# Tuning an antibody against a Collinsella DNA methyltransferase

The target is a Collinsella DNA methyltransferase, or possibly one domain of it: MGKVLDEDLVYEILSVVAEIPAGCVASYGQIARLIGREKNSRLVGAVLSEADRYGDYPCHRVVNHAGRLAPNFPDQRALLTEEGVAFRDNGCVDMKKHQWNE

The starting binder is an antibody Fv: VH: EVQLVESGGGLVQPGGSLKLSCAASGFTFSLLEIHWVRQASGKGLEWVGRIKLKVFNYATAYAASMRGRLTISRDDSKNTAFLQMNSLKSDDTAMYYCVITRVLDPLQWGQGTLVTVSS VL: DIVMTQSPLSLSVTPGEPASISCRSSQSVVTRSGVTILEWYLQKPGQSPQPLIYLVSKRASGVPDRFSGSGSGTDFTLKIIRVEAEDAGTYYCMQGSHVPYTFGQGTRLEIK

Predicted starting complex, target first:
């Protein structure tokens, strides 16, 4: 938004996001836990909403814990489908099949 | 400005051991993926190994020819990475570079430290 | 191990003329994340390598726009539109997509 993000936080989050394999997804909370900020999954969301400023990262592979897609990311479903990601009837990613094992 | 300073090179006998250090400044050290690359005199570049960030449990990887003889480690509180080399052979003689990257940035190279393995 | 093969191994270029260096990988250099980590480095005599190109086609900081990279799959190219005297040295391609990371054998560029 209009706030200044800490560059170190951005690179820490993007370091994890860059490792998510094609065909897998990670949750915001999963990423927050991996970087030691377990209670701050909103920070992950804030970084990813501005990730285009930092490069071409696979942000489409990040979903919430239930597998819900980001509402401001209209191409996300198509990108995940191209990678073979399955969706449940409610439109969420099948997390049992696709959640990154980290 | 990013600066990388390798140290610990020198003359060592075959079968000996040596520990190289790499001190980095200008970036937050804990966010750097750290590699070692070597170059024998008049030869090409050879990747030796790397160590990942804390978030990846400092996972290491090594070139097959070096596996079992090398240990890469880091101390983020001291902004320093290390390359422990054991059972050194004469064909390990080379300039050893500390090399860093941040996420998908290109590699940035130190000046190198010379290791000479000779009887 | 992925073998990176450069061509030519040596070339001599008149200042102001173009140069082109090919790098071919023995297999795909695309990560499991779908990223192609293919890079080009210049090593001048007595110096450590310096970055030129990363992610196939992005110029590193401070690199003049006469340098460009391209390619996909297993075939990659570094081009210099108008070679200058300061461009002399050995050029290496490198794949950083699969462990062990591997370099091409180098291409020596001389200025006539």
């Amino acid at each position: 938004m209009g706030k200044v993000l800490d560059e170190d936080l951005v690179y820490e989050i993007l370091s994890v996001v860059a490792e998510i394999p094609a065909g897998c997804v990670a949750s915001y909370g999963q990423i927050a836990r991996l970087i030691g900020r377990e209670k701050n999954s909103r920070l992950v969301g804030a970084v990813l909403s501005e990730a285009d400023r930092y490069g071409d990262y696979p942000c489409h592979r990040v979903v919430n814990h239930a597998g819900r897609l980001a509402p401001n990311f209209p191409d996300q479903r198509a990108l995940l489908t191209e990678e073979g990601v399955a969706f449940r009837d409610n439109g969420c990613v099948d997390m049992k099949k696709h959640q990154w094992n980290e | 400005e990013v600066q990388l300073v390798e140290s610990g090179g020198g003359l060592v006998q075959p079968g000996g051991s040596l520990k190289l250090s790499c001190a980095a400044s200008g970036f937050t050290f804990s966010l750097l993926e750290i590699h070692w690359v070597r170059q024998a005199s008049g030869k090409g570049l050879e990747w030796v190994g790397r160590i990942k960030l804390k978030v990846f449990n400092y996972a290491t990887a090594y070139a097959a020819s070096m596996r079992g003889r090398l240990t890469i480690s880091r101390d983020d509180s001291k902004n320093t990475a290390f390359l422990q080399m054991n059972s050194l052979k004469s064909d390990d003689t080379a300039m050893y570079y500390c090399v860093i990257t941040r996420v998908l940035d290109p590699l940035q190279w130190g000046q190198g430290t010379l290791v000479t393995v000779s009887s | 191990d992925i073998v990176m093969t450069q061509s030519p191994l040596s070339l001599s270029v008149t200042p102001g003329e173009p140069a082109s260096i090919s790098c071919r990988s023995s297999q795909s250099v695309v990560t499991r994340s779908g990223v192609t980590i293919l890079e080009w480095y210049l090593q001048k005599p007595g110096q450590s390598p310096q970055p030129l190109i990363y992610l196939v086609s992005k110029r590193a900081s401070g690199v003049p726009d006469r340098f460009s990279g391209s390619g996909s799959g297993t075939d990659f190219t570094l081009k210099i539109i108008r070679v200058e005297a300061e461009d002399a040295g050995t050029y290496y391609c490198m794949q950083g997509s699969h462990v062990p990371y591997t370099f091409g054998q180098g291409t020596r560029l001389e200025i006539k």

The site centres on an acidic target helix running from E7 to E19, with nearby loops contributing A22, Y57 and R61. The three VH CDRs lie along the helix, while CDR-L1 meets its end. Binder residues always carry VH or VL and are numbered sequentially along each chain; unprefixed residues are the target's.

All structures and binding effects here are computed, not measured. Each design adds one mutation to the working design, the best so far, and is compared with it.

## 1. VL S33E

Q: Is VL S33E predicted to be beneficial, detrimental or neutral?

A: Neutral. In CDR-L1, the serine hydrogen-bonds to the backbone of A18 and I20. Glutamate gives up those bonds and sits near the like-charged E19, but it packs against E19 and P21 and keeps the main-chain bond to R61. Gains and losses may cancel. The working design keeps serine.

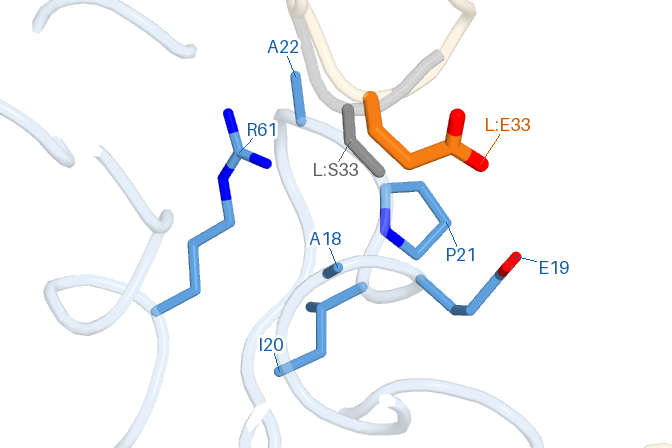
VL S33E near A18, E19, I20, P21 and R61, with the old side chain gray, the new one orange and target residues blue. Dashes in these pictures mark polar contacts in a single prediction; the text goes by what most predictions agree on, which may be fewer bonds.

## 2. VH R102F

Q: Does VH R102F reduce predicted affinity for the target?

A: Yes, affinity seems to fall sharply. This CDR-H3 arginine forms a salt bridge with E7 and rests against Y11. Phenylalanine might suit a tyrosine neighbour, but it cannot pair with an acid, and the variant has no reliable modelled pose.

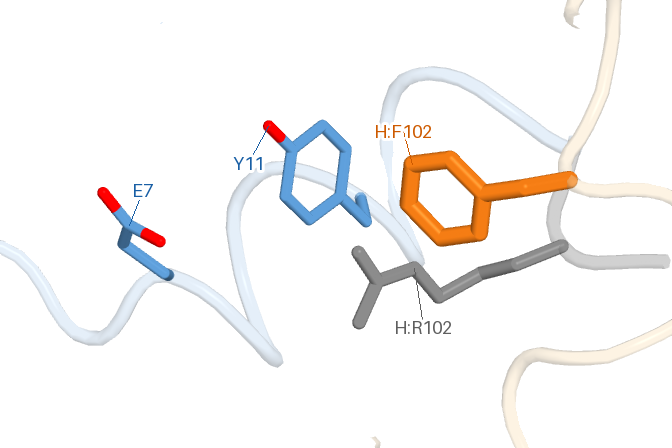
VH R102F beside E7 and Y11.

## 3. VH L31R

Q: Would ordering VH L31R be expected to give me a better binder?

A: No, a much worse one. The CDR-H1 leucine lies against D8 and E12. Arginine looks like a natural partner for two acids, yet no convincing complex emerges. Perhaps the fit of the side chain matters more here than its charge.

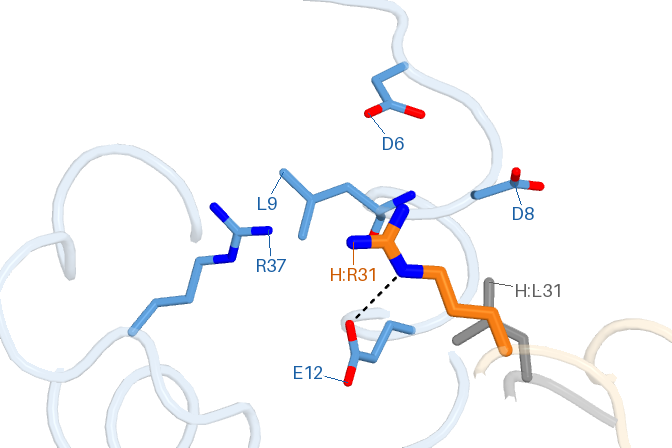
VH L31R with D8, E12 and neighbouring D6, L9 and R37.

## 4. VH T28A

Q: Is predicted binding diminished in the VH T28A variant?

A: No, it is about the same. The CDR-H1 threonine packs against D8 and hydrogen-bonds to it, whereas alanine only grazes it. That bond appears dispensable, but with nothing gained, threonine stays.

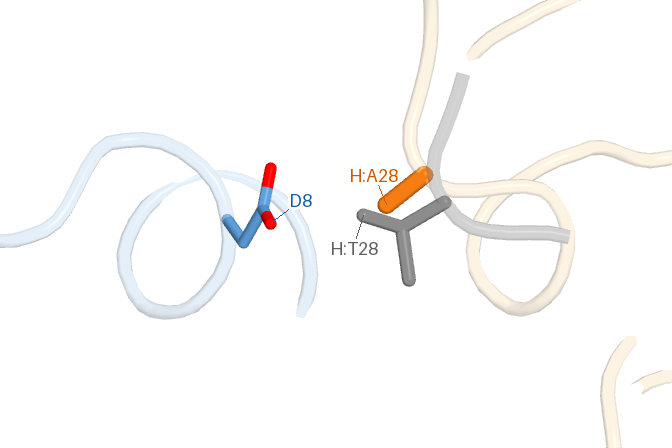
VH T28A next to D8.

## 5. VH K52G

Q: Might VH K52G be expected to bind more poorly?

A: Yes, far poorer binding is expected. Glycine removes the CDR-H2 salt bridge to E19, and the binder can no longer be placed with confidence. The missing charge is a likely cause, though glycine could also loosen the loop.

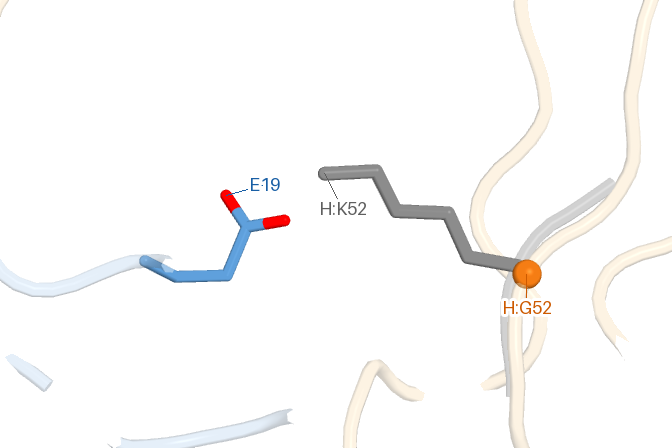
VH K52G, laid onto the earlier design's pose, with E19.

## 6. VH R102A

Q: Which label fits the prediction for VH R102A: beneficial, detrimental or neutral?

A: Detrimental. Alanine still touches Y11, and VH F27 gains a contact with that ring, but the salt bridge to E7 is gone. Packing on Y11 apparently cannot make up for it, so arginine stays.

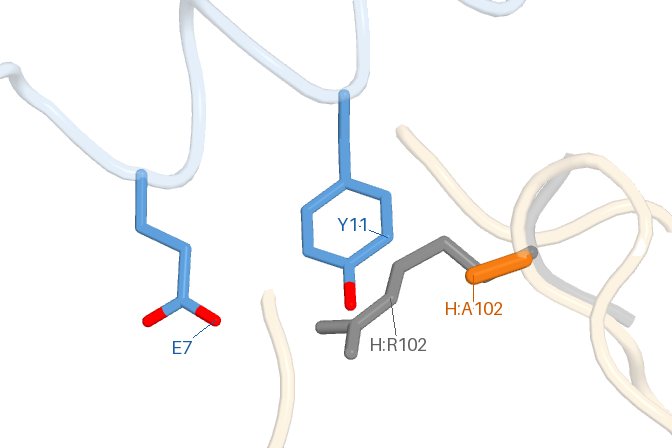
VH R102A with E7 and Y11.

## 7. VH L104Q

Q: Does VH L104Q lower the binder's modelled affinity?

A: No, affinity seems to increase. The CDR-H3 leucine only packs against Y57. Glutamine keeps that contact, adds one with D56 and hydrogen-bonds to the D56 backbone. An amide plausibly suits this loop because it can satisfy main-chain groups that leucine cannot.

The surroundings shift too: VH D105 now packs against and hydrogen-bonds to Y11, VH V103 leaves Y11, and VL L55 reaches G55. VH L104Q joins the working design.

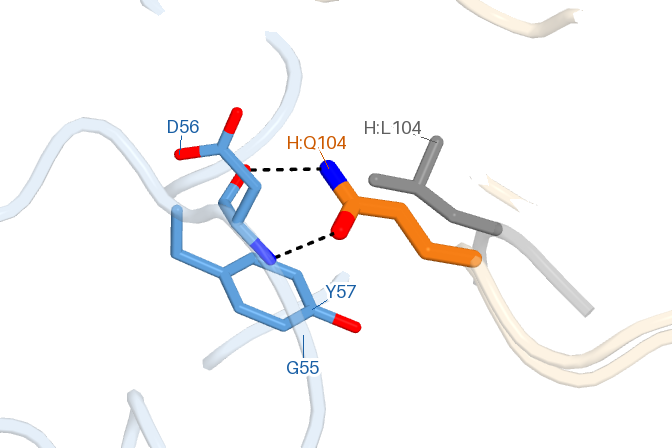
VH L104Q against G55, D56 and Y57.

## 8. VH V103E

Q: If I order VH V103E, should I expect a better binder?

A: No, a far worse one. This CDR-H3 valine nestles among L14, S15 and Y57. Glutamate touches Y11, L14 and S15 but loses Y57, and VL L55 comes away from G55. Putting an unpaired charge on this largely nonpolar patch is probably costly.

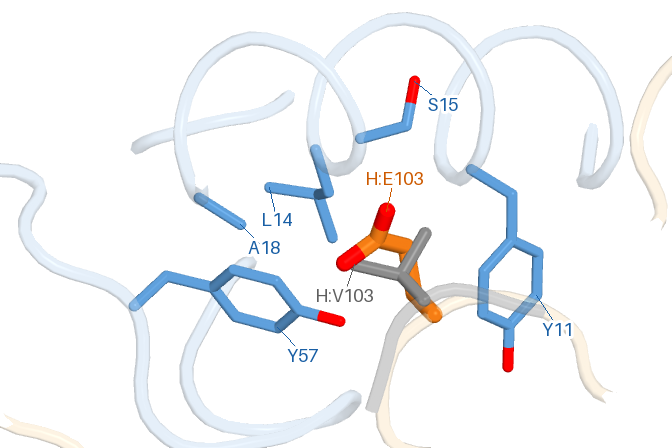
VH V103E among Y11, L14, S15, A18 and Y57.

## 9. VL S33A

Q: Is computed binding diminished by VL S33A?

A: No, it is essentially undiminished. Alanine loses the hydroxyl's bond to the A18 backbone, while the main-chain bond to R61 survives. As with glutamate, the hydroxyl looks optional. The working design is unchanged.

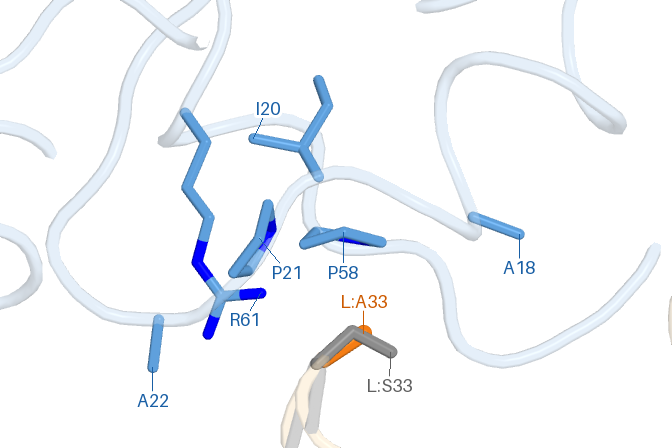
VL S33A near A18, I20, P21, A22 and R61.

## 10. VH L31M

Q: Might the VH L31M variant be expected to bind less well?

A: Yes, poorer binding is expected. Methionine touches D8 and E12 just as leucine does, and VH T28 even picks up packing on D8. The contacts do not explain the drop; leucine's branched, less flexible shape may simply fit better.

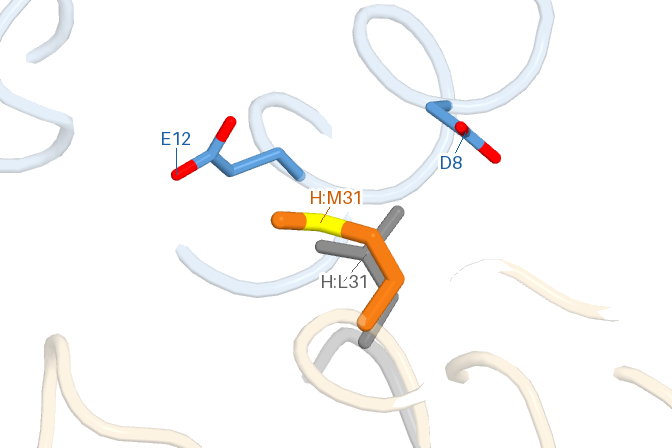
VH L31M against D8 and E12.

## 11. VL S33R

Q: Does VL S33R come out beneficial, detrimental or neutral in the prediction?

A: Detrimental. Arginine keeps the bonds to A18 and R61 and adds packing, a salt bridge and a hydrogen bond to the backbone at E19. However, VL R32 loses its backbone-to-backbone bond with A22, and VH Q104 stops packing against D56. The local gains seem to come at a greater cost elsewhere.

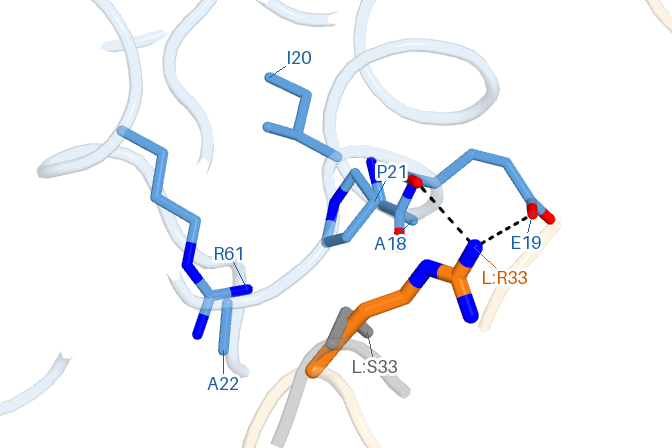
VL S33R with A18, E19, P21, A22 and R61.

## 12. VL S33L

Q: Does VL S33L reduce predicted affinity?

A: Yes, affinity seems to decrease. Leucine trades the hydrogen bond to A18 for packing against A18, E19 and P21, and retains the R61 bond. Again VL R32 loses its bond to A22. Size alone is not the explanation, since glutamate is tolerated in design 1, but disturbing the neighbouring residue could be.

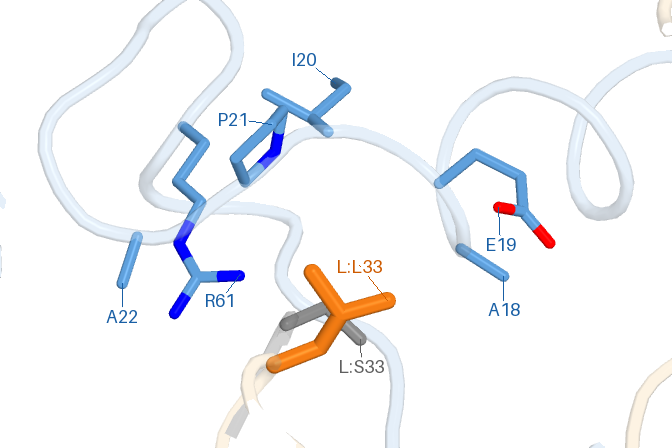
VL S33L beside A18, E19, P21, A22 and R61.

## 13. VH V103K

Q: Is VH V103K worth ordering for better predicted binding?

A: No, it should be a much worse binder. Lysine reaches A18 and forms a salt bridge with E19, but abandons the valine's contacts with L14, S15 and Y57. VH Q104 also loses its packing on D56. Both charges fare badly here, suggesting that the spot prefers a compact nonpolar side chain.

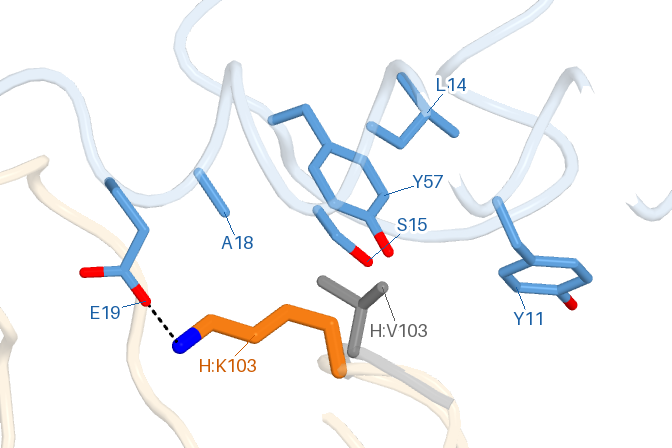
VH V103K with L14, S15, A18, E19 and Y57.

## 14. VH R102N

Q: Is modelled binding diminished in the VH R102N variant?

A: Yes, greatly, and the pose becomes uncertain. Asparagine is polar, but it is short and uncharged, a poor stand-in for an arginine that spans Y11 and E7. Aromatic, small and polar replacements all lose ground, pointing to the salt bridge that none can make.

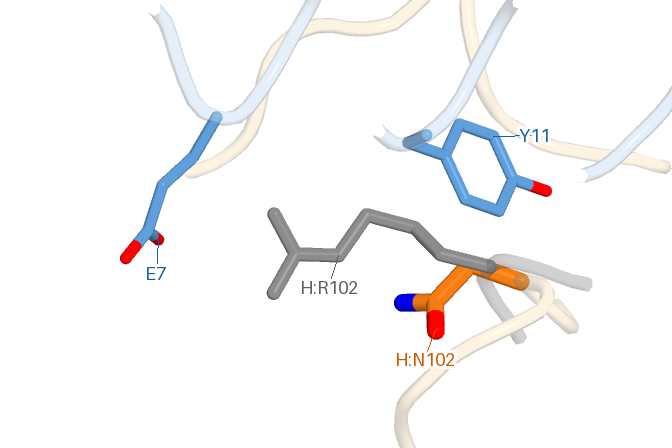
VH R102N near E7 and Y11.

## 15. VH K52R

Q: Might VH K52R be expected to weaken binding?

A: No; it should bind better. Arginine preserves lysine's salt bridge to E19, while VH V55 loses touch with L34. Those contacts do not account for the gain, although arginine's flat guanidinium group may engage the carboxylate more favorably. VH K52R is carried forward alongside VH L104Q.

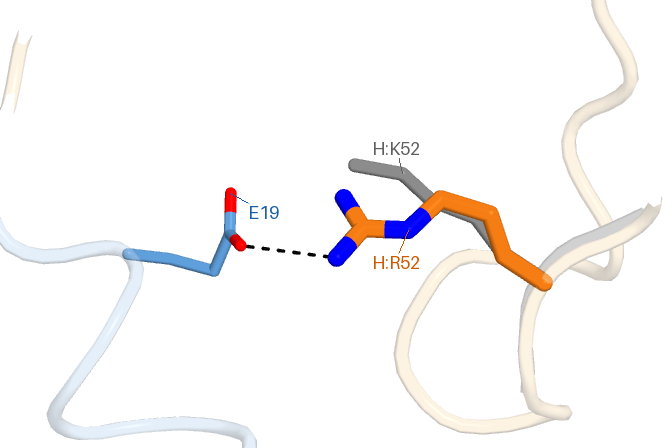
VH K52R facing E19.

## 16. VH D105Q

Q: Beneficial, detrimental or neutral: what is predicted for VH D105Q?

A: Beneficial. The CDR-H3 aspartate packs against Y11 and hydrogen-bonds to it. Glutamine keeps the packing and bonds to the Y54 backbone instead. Its longer reach may help, as may removing a negative charge near an acidic target.

Elsewhere, VH V103 gains a main-chain bond to Y57 and VH V55 packs against V16 and L34, while VL S33 loses an intermittent bond to the I20 backbone. VH D105Q enters the working design.

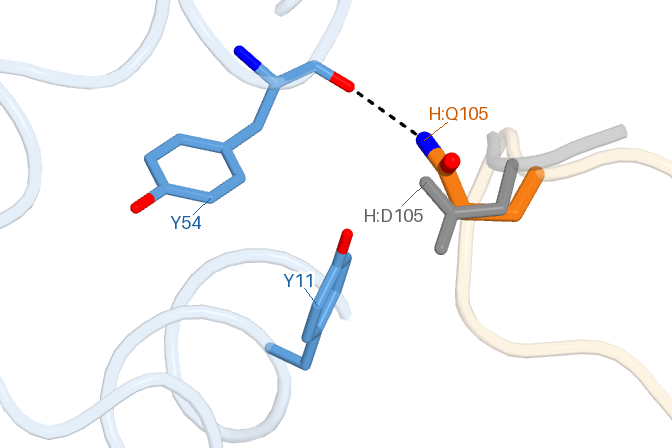
VH D105Q with Y11 and Y54.

## 17. VL S33R

Q: With VH K52R and VH D105Q in place, does VL S33R reduce predicted affinity?

A: Yes, affinity seems to drop steeply. Arginine again forms a salt bridge with E19, packs against it and bonds to its backbone. The R61 bond holds, but serine's bond to A18 disappears. VH Q104 loses packing on D56, and VL R32 on P21. With VH R52 already pairing with E19, a second partner may add too little to offset the disruption.

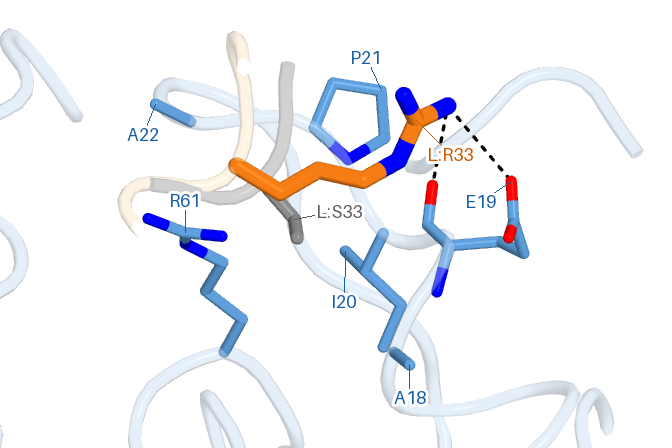
VL S33R near A18, E19, P21, A22 and R61.

## 18. VH L31T

Q: Would ordering VH L31T improve on my current binder, going by the prediction?

A: No, it gives a worse binder. The shorter threonine keeps contact with D8 but no longer reaches E12. Like arginine and methionine, it seems unable to reproduce leucine's fit between the two acids.

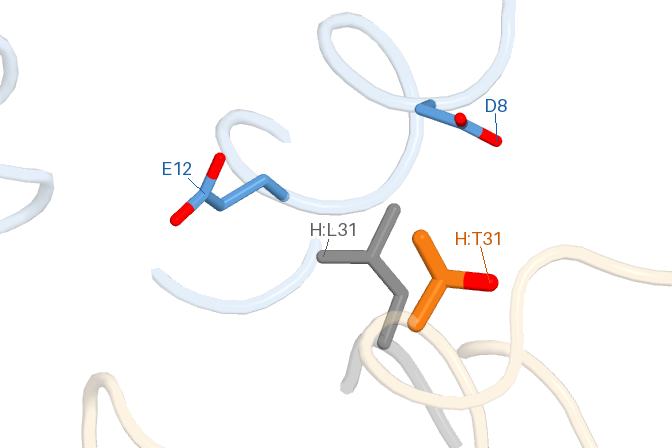
VH L31T beside D8 and E12.

## What this target wants

The best design is number 16, which carries VH K52R, VH L104Q and VH D105Q. It is predicted to bind far better than the starting antibody, with a confidently modelled interface.

Its sequence is: VH: EVQLVESGGGLVQPGGSLKLSCAASGFTFSLLEIHWVRQASGKGLEWVGRIRLKVFNYATAYAASMRGRLTISRDDSKNTAFLQMNSLKSDDTAMYYCVITRVQQPLQWGQGTLVTVSS VL: DIVMTQSPLSLSVTPGEPASISCRSSQSVVTRSGVTILEWYLQKPGQSPQPLIYLVSKRASGVPDRFSGSGSGTDFTLKIIRVEAEDAGTYYCMQGSHVPYTFGQGTRLEIK

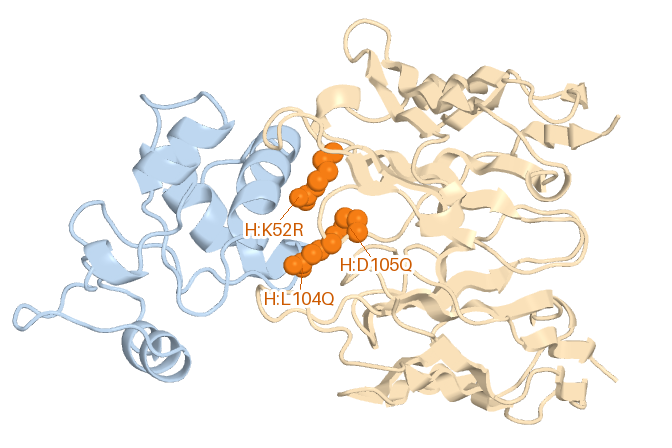
The final complex, with the target pale blue, the binder pale orange and the mutated side chains as orange spheres.

The predictions favor a positive charge at each end of the acidic helix: VH R102 for E7, and VH R52, in preference to lysine, for E19. Between them they favor well-fitting nonpolar side chains, with VH L31 against D8 and E12 and VH V103 against L14, S15 and Y57. VH V55 and VH F56 also pack here, though neither is tested.

At VH 104 and VH 105, the predictions favor glutamines, whose neutral amides reach the backbone of D56 and Y54. CDR-L1 contributes main-chain bonds, from VL R32 to A22 and from VL S33 to R61. VL 33 tolerates alanine or glutamate in place of serine, and VH 28 tolerates alanine.

The changes to avoid are removing either anchoring charge, replacing VH L31, charging VH 103, and putting arginine or leucine at VL 33. Acidic as this target is, an extra salt bridge brings no predicted benefit when it displaces existing contacts.